The target is a DUF1233 family excisionase from Alkalinema sp. RU_4_3, or possibly one domain of it.

Target sequence: MNRDLMRGSEVRALLGISKKTLQRYRDDDWHEGIHYFKPKQQCYYNRPLIEDWIRNHGSDPAAHQRAMEAWLKANQTQKRSRG

Starting nanobody, numbered sequentially rather than by an antibody scheme: QVQLQESGGGLVQAGGSLRLSCAASGNVIFIKAMGWYRQAPGKERELVASISKKGNTNYADSVKGRFTISRDNAKNTVYLQMNSLKPEDTAVYYCAAANKVNSRTARLPESQVYYWGQGTQVTVSS

Computed backbone of the complex, before any changes:
Amino acid sequence: MNRDLMRGSEVRALLGISKKTLQRYRDDDWHEGIHYFKPKQQCYYNRPLIEDWIRNHGSDPAAHQRAMEAWLKANQTQKRSRG
Amino acid sequence: QVQLQESGGGLVQAGGSLRLSCAASGNVIFIKAMGWYRQAPGKERELVASISKKGNTNYADSVKGRFTISRDNAKNTVYLQMNSLKPEDTAVYYCAAANKVNSRTARLPESQVYYWGQGTQVTVSS
């Protein structure tokens, strides 16, 4: 099982939140293609960035912004190198 | 980084119409809401209209019924259709974008604006 991806039930258990609150985080705070992915109908969640958001979004939002940008850059670079 | 580029400003007579456009480029994945602020000389900058990625809108009371904000998600572009323009609408109009939002209300407080355009002048003559 890939520890870097979570299903919705795992995220809800990790954060202690409802389905409704999980949807609100997707709508308001999290970015598709960064914090979560929807390849078909189900969402998969980027564990490292969800955990960073938990730690940092309230106390050091600039740190979370840098973590998101670093992840995006690394994953865009991986796509090019696989050519 | 995100860049916002406004267009469509200019001089128009009272009662006339203008359409502003704001095209977003760069890391647009980070945008949750876009909108328009305006600032007239000697006045504080104020929200005119905003729209969330889901399409919910918010308007200043002074422009309700006259202005319409819309969004083309494929082009990462928002539009402000301004009808029944008044001299009081004369201002520099700034495109604004935020990386989080209350999606239901589409409110875009100035403190949440993370990205600003350079502004476009709208002048409404009597």

All structures and binding outcomes here are computed, not measured.

The first step combines F30K, N102Y and S103M, and predicted affinity falls sharply. In the starting design, Phe30 of CDR1 rests against the target's His31, Ile34, Met68, Glu69 and Leu72, while Ser103 of CDR3 hydrogen bonds to the target's Asp27 and Asp28. The variant cannot be placed reliably on the target. Putting a charge on a mostly greasy patch and removing the serine hydroxyl are both plausible causes. The starting design remains the parent, the best so far and the basis for the next step.

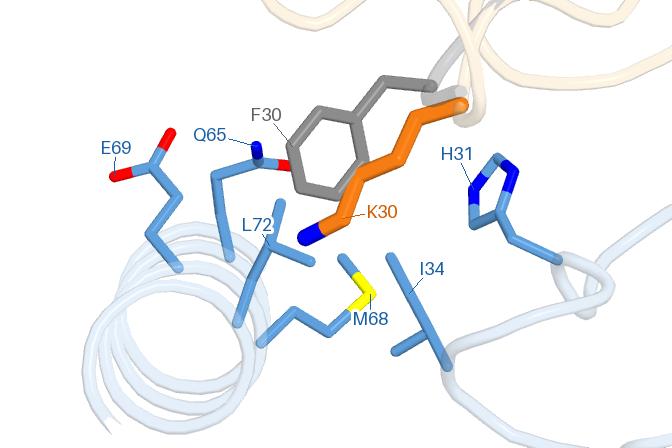
F30K overlaid on the parent's pose near target Ile34, Met68 and Leu72, with the old side chain gray, the new one orange and target residues blue. Dashes in these pictures mark polar contacts in a single prediction; the discussion ignores those that don't recur across predictions.

Step 2, V28T with T105G, is predicted to be harmful. Neither Val28 in CDR1 nor Thr105 in CDR3 touches the target steadily, yet the variant has no dependable binding pose. The contacts don't explain this, though a change in loop shape or flexibility might.

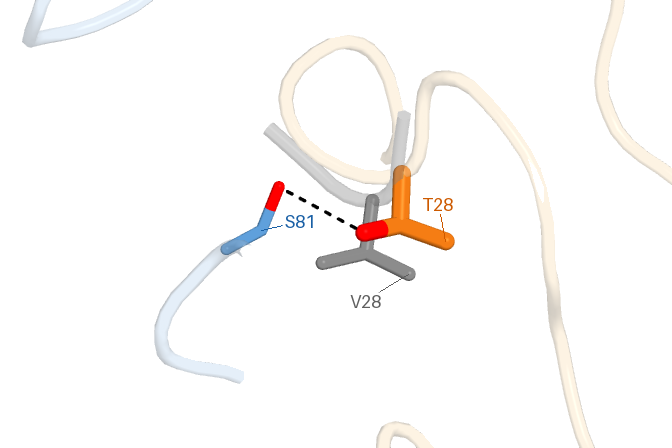
V28T, shown with the target's Ser81.

With I29V, K32T and K100F in step 3, the modelled interaction gets much weaker. The parent's Lys32 reaches the backbone of target Arg26, Asp27 and Trp30, where a helix gives way to a loop. Carbonyl oxygens at a helix end suit a positive amine, and threonine offers neither the charge nor the reach. The variant's placement is uncertain, however, and trimming binder Ile29 beside target Gly33 and Ile34, or replacing the lightly engaged Lys100, could also matter.

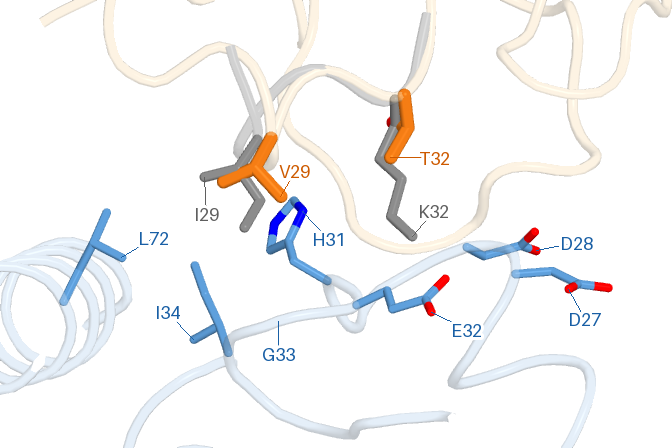
K32T and I29V overlaid on the parent's pose, near target Asp27, His31, Gly33 and Ile34.

Step 4 pairs F30L with K54A and is predicted to be harmless, with no clear gain. The binder's Leu30 keeps phenylalanine's contacts except the one with target His31, and its neighbor Ile29 now reaches target Leu72. In CDR2, Ala54 gives up the lysine's salt bridge to target Asp27. Either both mutations matter little or their effects cancel. The parent stays as it is.

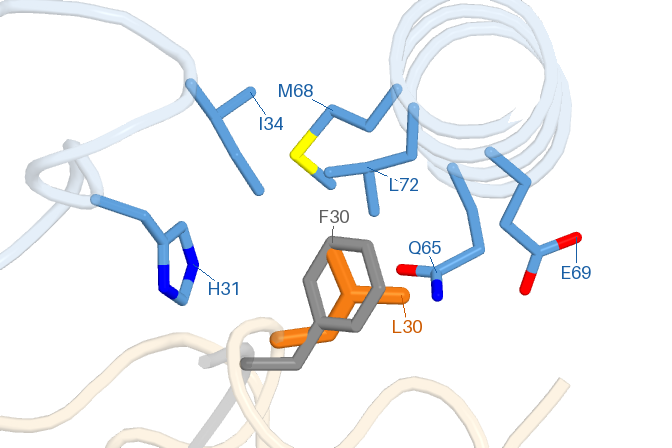
F30L among the target's His31, Ile34, Met68, Glu69 and Leu72.

In step 5, F30L, K100R and Y114W together are expected to enhance affinity. Leu30 sits on target Ile34, Met68 and Leu72, and binder Ile29 again picks up Leu72. In CDR3, Lys100 only grazed the target, whereas Arg100 forms a salt bridge with its Asp29. Tyr114 just brushed target Gln65, but the broader Trp114 lies against Pro61, Ala62 and Gln65 on that helix. Since F30L brought no clear gain alongside K54A, the CDR3 contacts are a tempting explanation, though neither is isolated. All three mutations carry forward into the new parent.

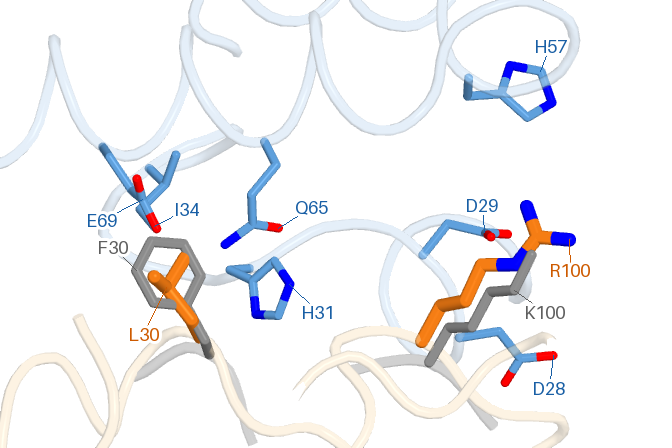
F30L and K100R, with target Asp28, Asp29, His31 and Ile34.

Predicted affinity falls in step 6, which brings I29V, N102K and Y115T. Val29 keeps the backbone hydrogen bond to target His31 but no longer touches Gly33. Lys102, like the asparagine before it, hardly meets target Asp28, despite their opposite charges. Thr115 loses the tyrosine's hydrogen bond to target Gln65, and the adjacent Trp114 lifts off target Pro61 and Ala62. The tyrosine may help hold this stretch of CDR3 against the helix.

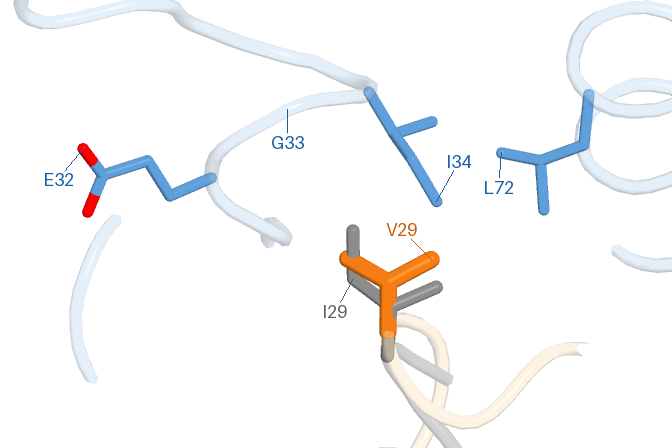
I29V beside target Glu32, Gly33, Ile34 and Leu72.

Step 7 introduces L30N and S103N, which are predicted to destabilize the complex severely. No convincing pose emerges. Asparagine is about leucine's size, but its polar amide is a poor partner for target Ile34, Met68 and Leu72. Replacing the binder's Ser103 may also upset its hydrogen bonds to target Asp28.

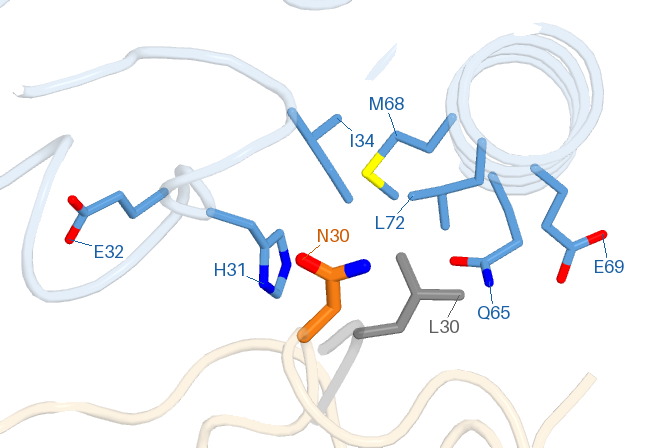
L30N overlaid on the parent's pose, facing target Ile34, Met68 and Leu72.

The modelled interaction gets stronger with N99S and N102D in step 8. Ser99 preserves the asparagine's backbone hydrogen bond to target His31 and its bond to Gln65, using a smaller side chain. Nearby, binder Tyr115 gains a hydrogen bond to target Glu69, perhaps because the loop settles differently. Asp102 puts a negative charge near target Asp28, which would normally be unfavorable, so its contacts don't account for the gain. Both mutations join the parent.

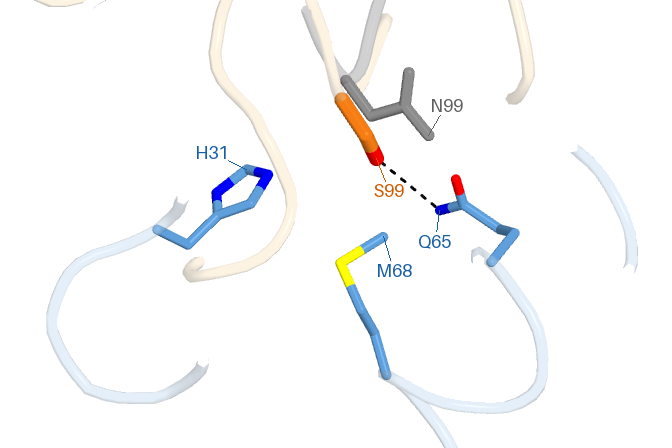
N99S with the target's His31, Gln65 and Met68.

Step 9 restores three starting residues through L30F, S99N and R100K, and predicted affinity drops steeply. Each keeps the contacts of the residue it replaces, including the salt bridge to target Asp29. The losses appear elsewhere: binder Asn27 and Ile29 leave target Leu72, and Tyr115 loses its bond to target Glu69. The bulkier residues at 30 and 99 may hold their neighbors slightly away from the helix.

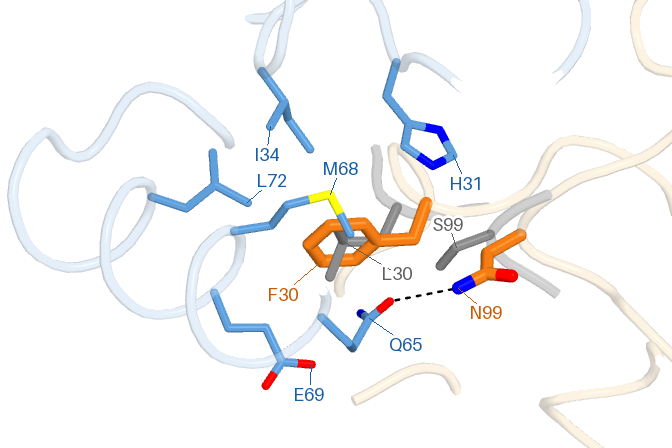
L30F and S99N near target His31, Ile34, Gln65, Met68 and Leu72.

N27L and L30T, in step 10, are expected to reduce affinity. The binder's Asn27 touched target Leu72 and hydrogen bonded to Gln76, while Leu27 touches Glu69 instead. Thr30 makes a backbone hydrogen bond to target His31 but loses all of leucine's packing against Ile34, Met68, Glu69 and Leu72. A short, partly polar side chain seems unable to cover this patch.

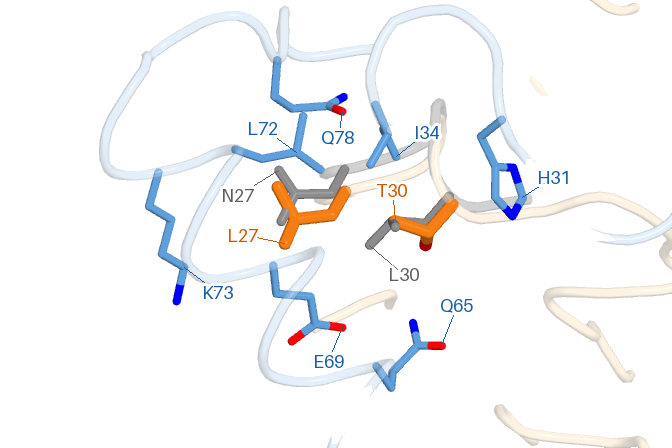
L30T and N27L, with target His31, Ile34, Glu69 and Leu72.

Step 11 tries N27V, R100S and Y115K, a combination predicted to be very harmful. Val27 only skims target Leu72 and lacks the bond to Gln76. Ser100 still hydrogen bonds to target Asp28 and Asp29, but a neutral hydroxyl cannot replace arginine's charge pairing. Lys115 finds no steady partner where tyrosine bonded to target Gln65 and Glu69, and binder Trp114 slips from target Ala62. With every mutated site giving something up, the blame cannot be divided.

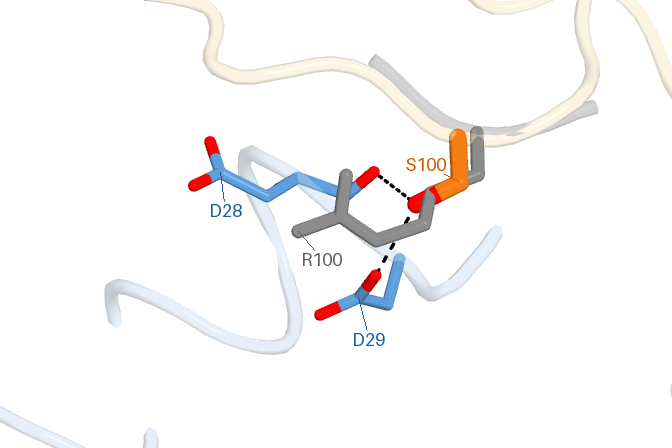
R100S next to the target's Asp28 and Asp29.

In step 12, Q112D and W114F are predicted to stabilize the complex. The parent's Trp114 now touches target Ala62 and Gln65, and Phe114 adds Pro61, suggesting that the compact, nonpolar ring fits this helix face well. Binder Lys32 also gains packing against target Asp29 and Trp30. Position 112 has no steady target contact before or after, so any contribution from it is probably indirect. The parent takes on both mutations.

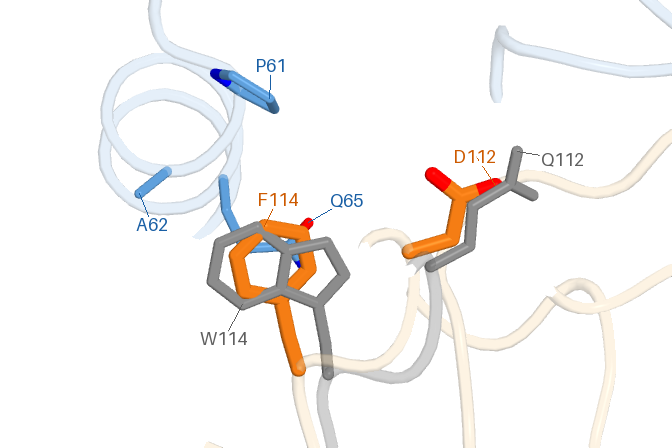
W114F and Q112D, shown with target Pro61, Ala62 and Gln65.

The pair K32Y and V101T makes the modelled interaction far weaker in step 13, and leaves the pose unresolved. The parent's Lys32 is nestled along the target from Asp27 to His31, bonding to the backbone of Arg26 and Trp30. A rigid, uncharged ring is unlikely to imitate that. Binder Val101 meets target Asp28 backbone to backbone, which threonine could in principle preserve, making K32Y the likelier culprit.

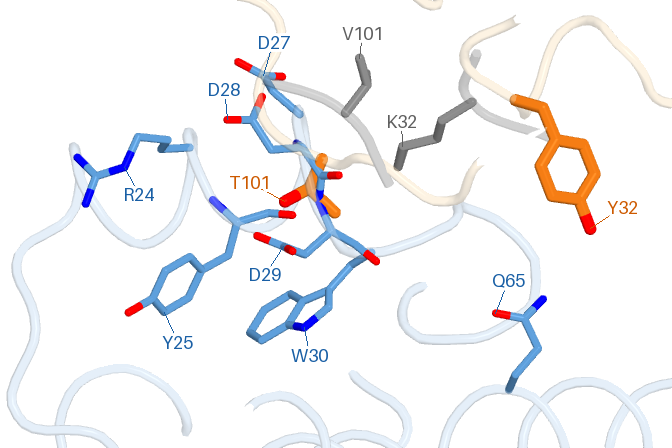
K32Y and V101T overlaid on the parent's pose, near target Asp27, Asp28, Asp29 and Trp30.

Step 14, K32V plus S99D, is expected to reduce affinity greatly. Again the binder has no trustworthy placement. Valine cannot reach or bond to the backbone groups that held Lys32, and Asp99 brings a negative charge to the site by target His31 and Gln65, close to the acidic Asp27–Asp29 stretch. Either could be costly.

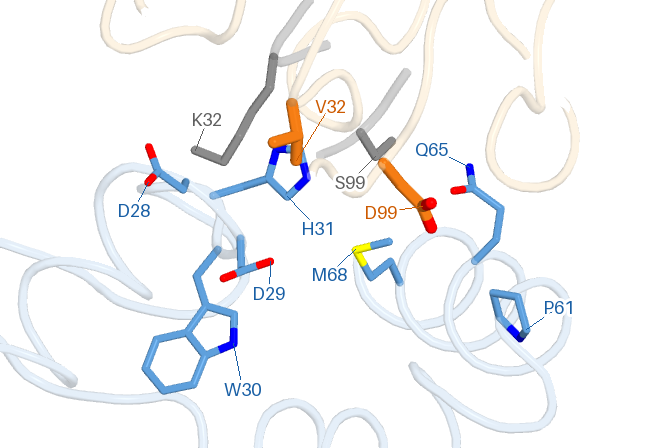
K32V and S99D, with target Asp29, Trp30, His31 and Gln65.

With S99P, V101A and F114Y in step 15, predicted affinity falls. Pro99 and Ala101 keep their backbone hydrogen bonds to target His31 and Asp28, respectively, but proline merely rests against Gln65 where serine bonded to it. Tyr114 touches only target Gln65, leaving Pro61 and Ala62, and binder Lys32 loses target Asp29. Tyrosine at 114 made little contact in the starting design too, so its hydroxyl may suit this spot poorly.

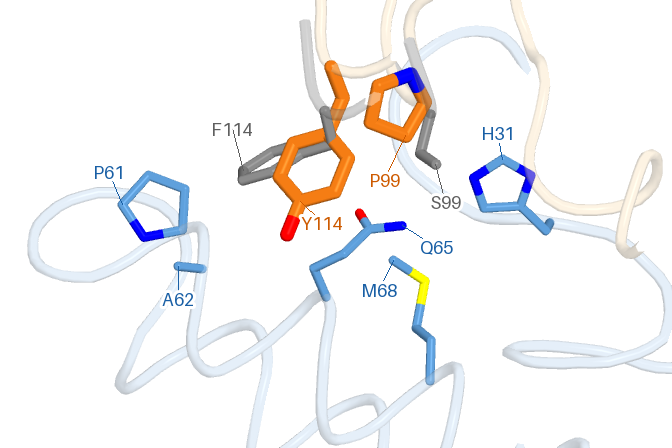
S99P and F114Y near target His31, Pro61, Ala62 and Gln65.

Step 16 combines L30F and Y115R and is predicted to destabilize the complex heavily. Phe30 touches the same target residues as leucine, but binder Asn27 and Ile29 lose target Leu72, just as in step 9. That repetition hints that the larger ring crowds its neighbors. Arg115 makes no lasting contact, even with target Glu69 available, so the tyrosine's hydrogen bonds vanish, along with that from binder Ser99 to target Gln65.

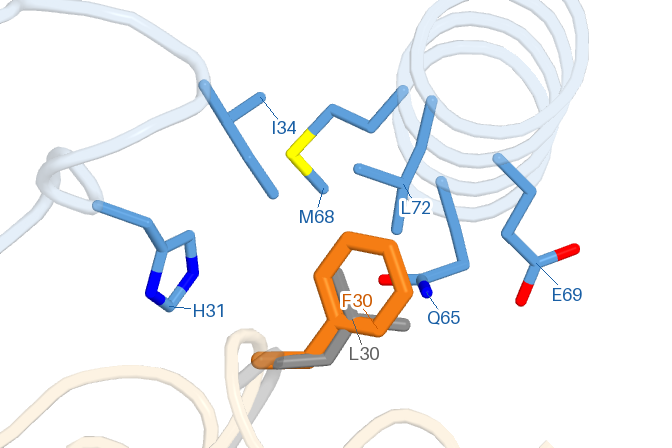
L30F against the target's Ile34, Met68, Glu69 and Leu72.

The modelled interaction weakens with N27M and Y115N in step 17. Met27 extends the asparagine's contact with target Leu72 to Glu69 and Lys73. Asn115, however, no longer reaches target Gln65 or Glu69. Binder Ser99 also loses target Gln65, Phe114 loses Pro61, and Lys32 loses Asp29. Any benefit from methionine appears outweighed by this wider loosening.

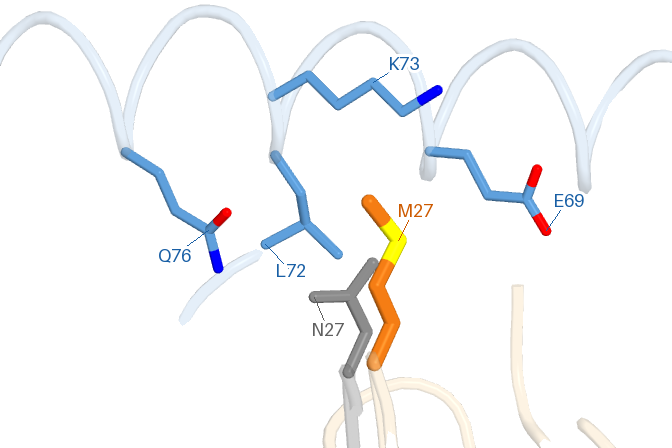
N27M beside target Glu69, Leu72, Lys73 and Gln76.

Step 18 makes N27P and L30K, and predicted affinity plunges. As in the first step, a variant with lysine at binder position 30 has no reliable pose, consistent with the cost of pressing a charge against target Ile34, Met68 and Leu72. Proline could separately distort CDR1 where Asn27 touched target Leu72.

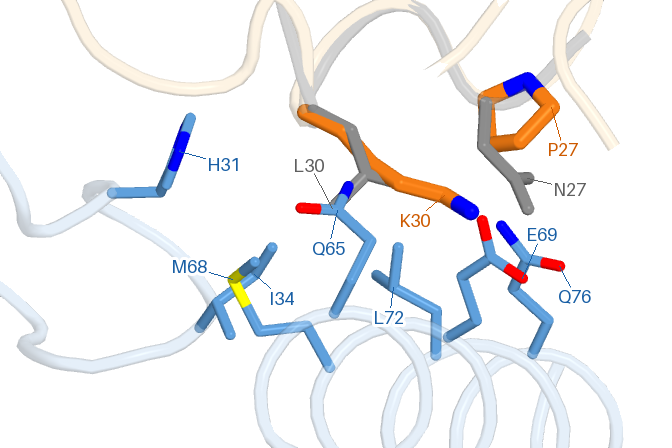
L30K and N27P overlaid on the parent's pose, near target Ile34, Met68, Leu72 and Gln76.

In step 19, S99Y and V101R are predicted to be strongly harmful. Both retain the earlier hydrogen bonds. Tyr99 adds a bond to target Glu69 and packing on Gln65 and Met68, while Arg101 adds a salt bridge to target Asp28. These contacts do not explain the outcome. The large side chains may strain the loop or be costly to strip of water, a reminder that more contact need not mean a better design.

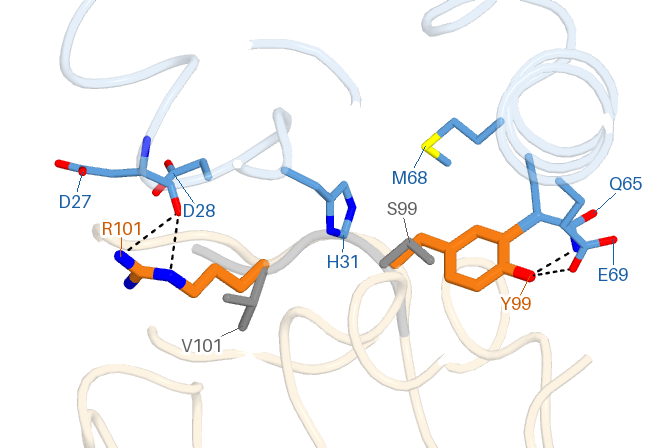
S99Y and V101R with target Asp28, His31, Gln65, Met68 and Glu69.

The best design overall comes from step 12 and differs from the start by F30L, N99S, K100R, N102D, Q112D and Y114F. Its predicted affinity is far higher than the start's, although the modelled interface is only moderately certain.

Final sequence: QVQLQESGGGLVQAGGSLRLSCAASGNVILIKAMGWYRQAPGKERELVASISKKGNTNYADSVKGRFTISRDNAKNTVYLQMNSLKPEDTAVYYCAAASRVDSRTARLPESDVFYWGQGTQVTVSS

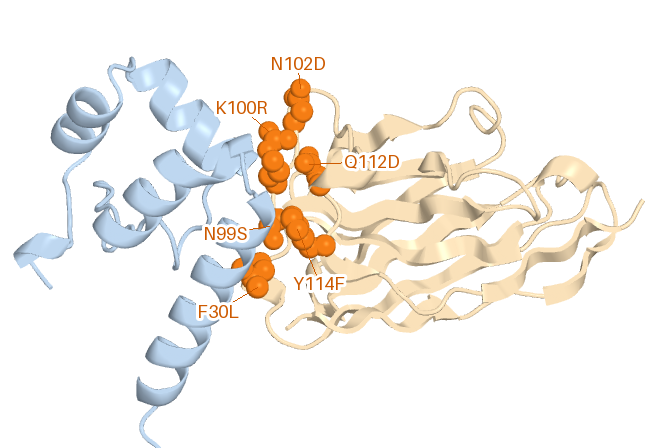
The final complex, with the target pale blue, the binder pale orange and side chains that differ from the start as orange spheres.

The predictions favor a binder that serves both the target's acidic helix end and its neighboring nonpolar surface, mainly through CDR1 and CDR3. At the acidic end, they favor Lys32 for the backbone of target Arg26 and Trp30, Arg100 for target Asp29, and a small hydrogen bonding Ser103 for target Asp28. The binder's backbone at 29, 99 and 101 ties it to target His31 and Asp28. The salt bridge from binder Lys54 looks less critical.

On the target's Ile34, Met68 and Leu72 patch, the favored residue is a medium-sized hydrophobic Leu30, supported by Ile29. Along the target helix from Pro61 to Glu69, the predictions prefer a small polar Ser99, a nonpolar ring at 114, and Tyr115, whose length and hydroxyl let it reach target Gln65 and Glu69. The binder's Asp102 and Asp112 arrived with improvements but have no evident role.

Because mutations always came in groups, these preferences remain inferences. They argue against polar or charged residues at binder position 30, against replacing Lys32 or Tyr115, and against adding bulk or charge at 99 and 101 simply to gain contacts.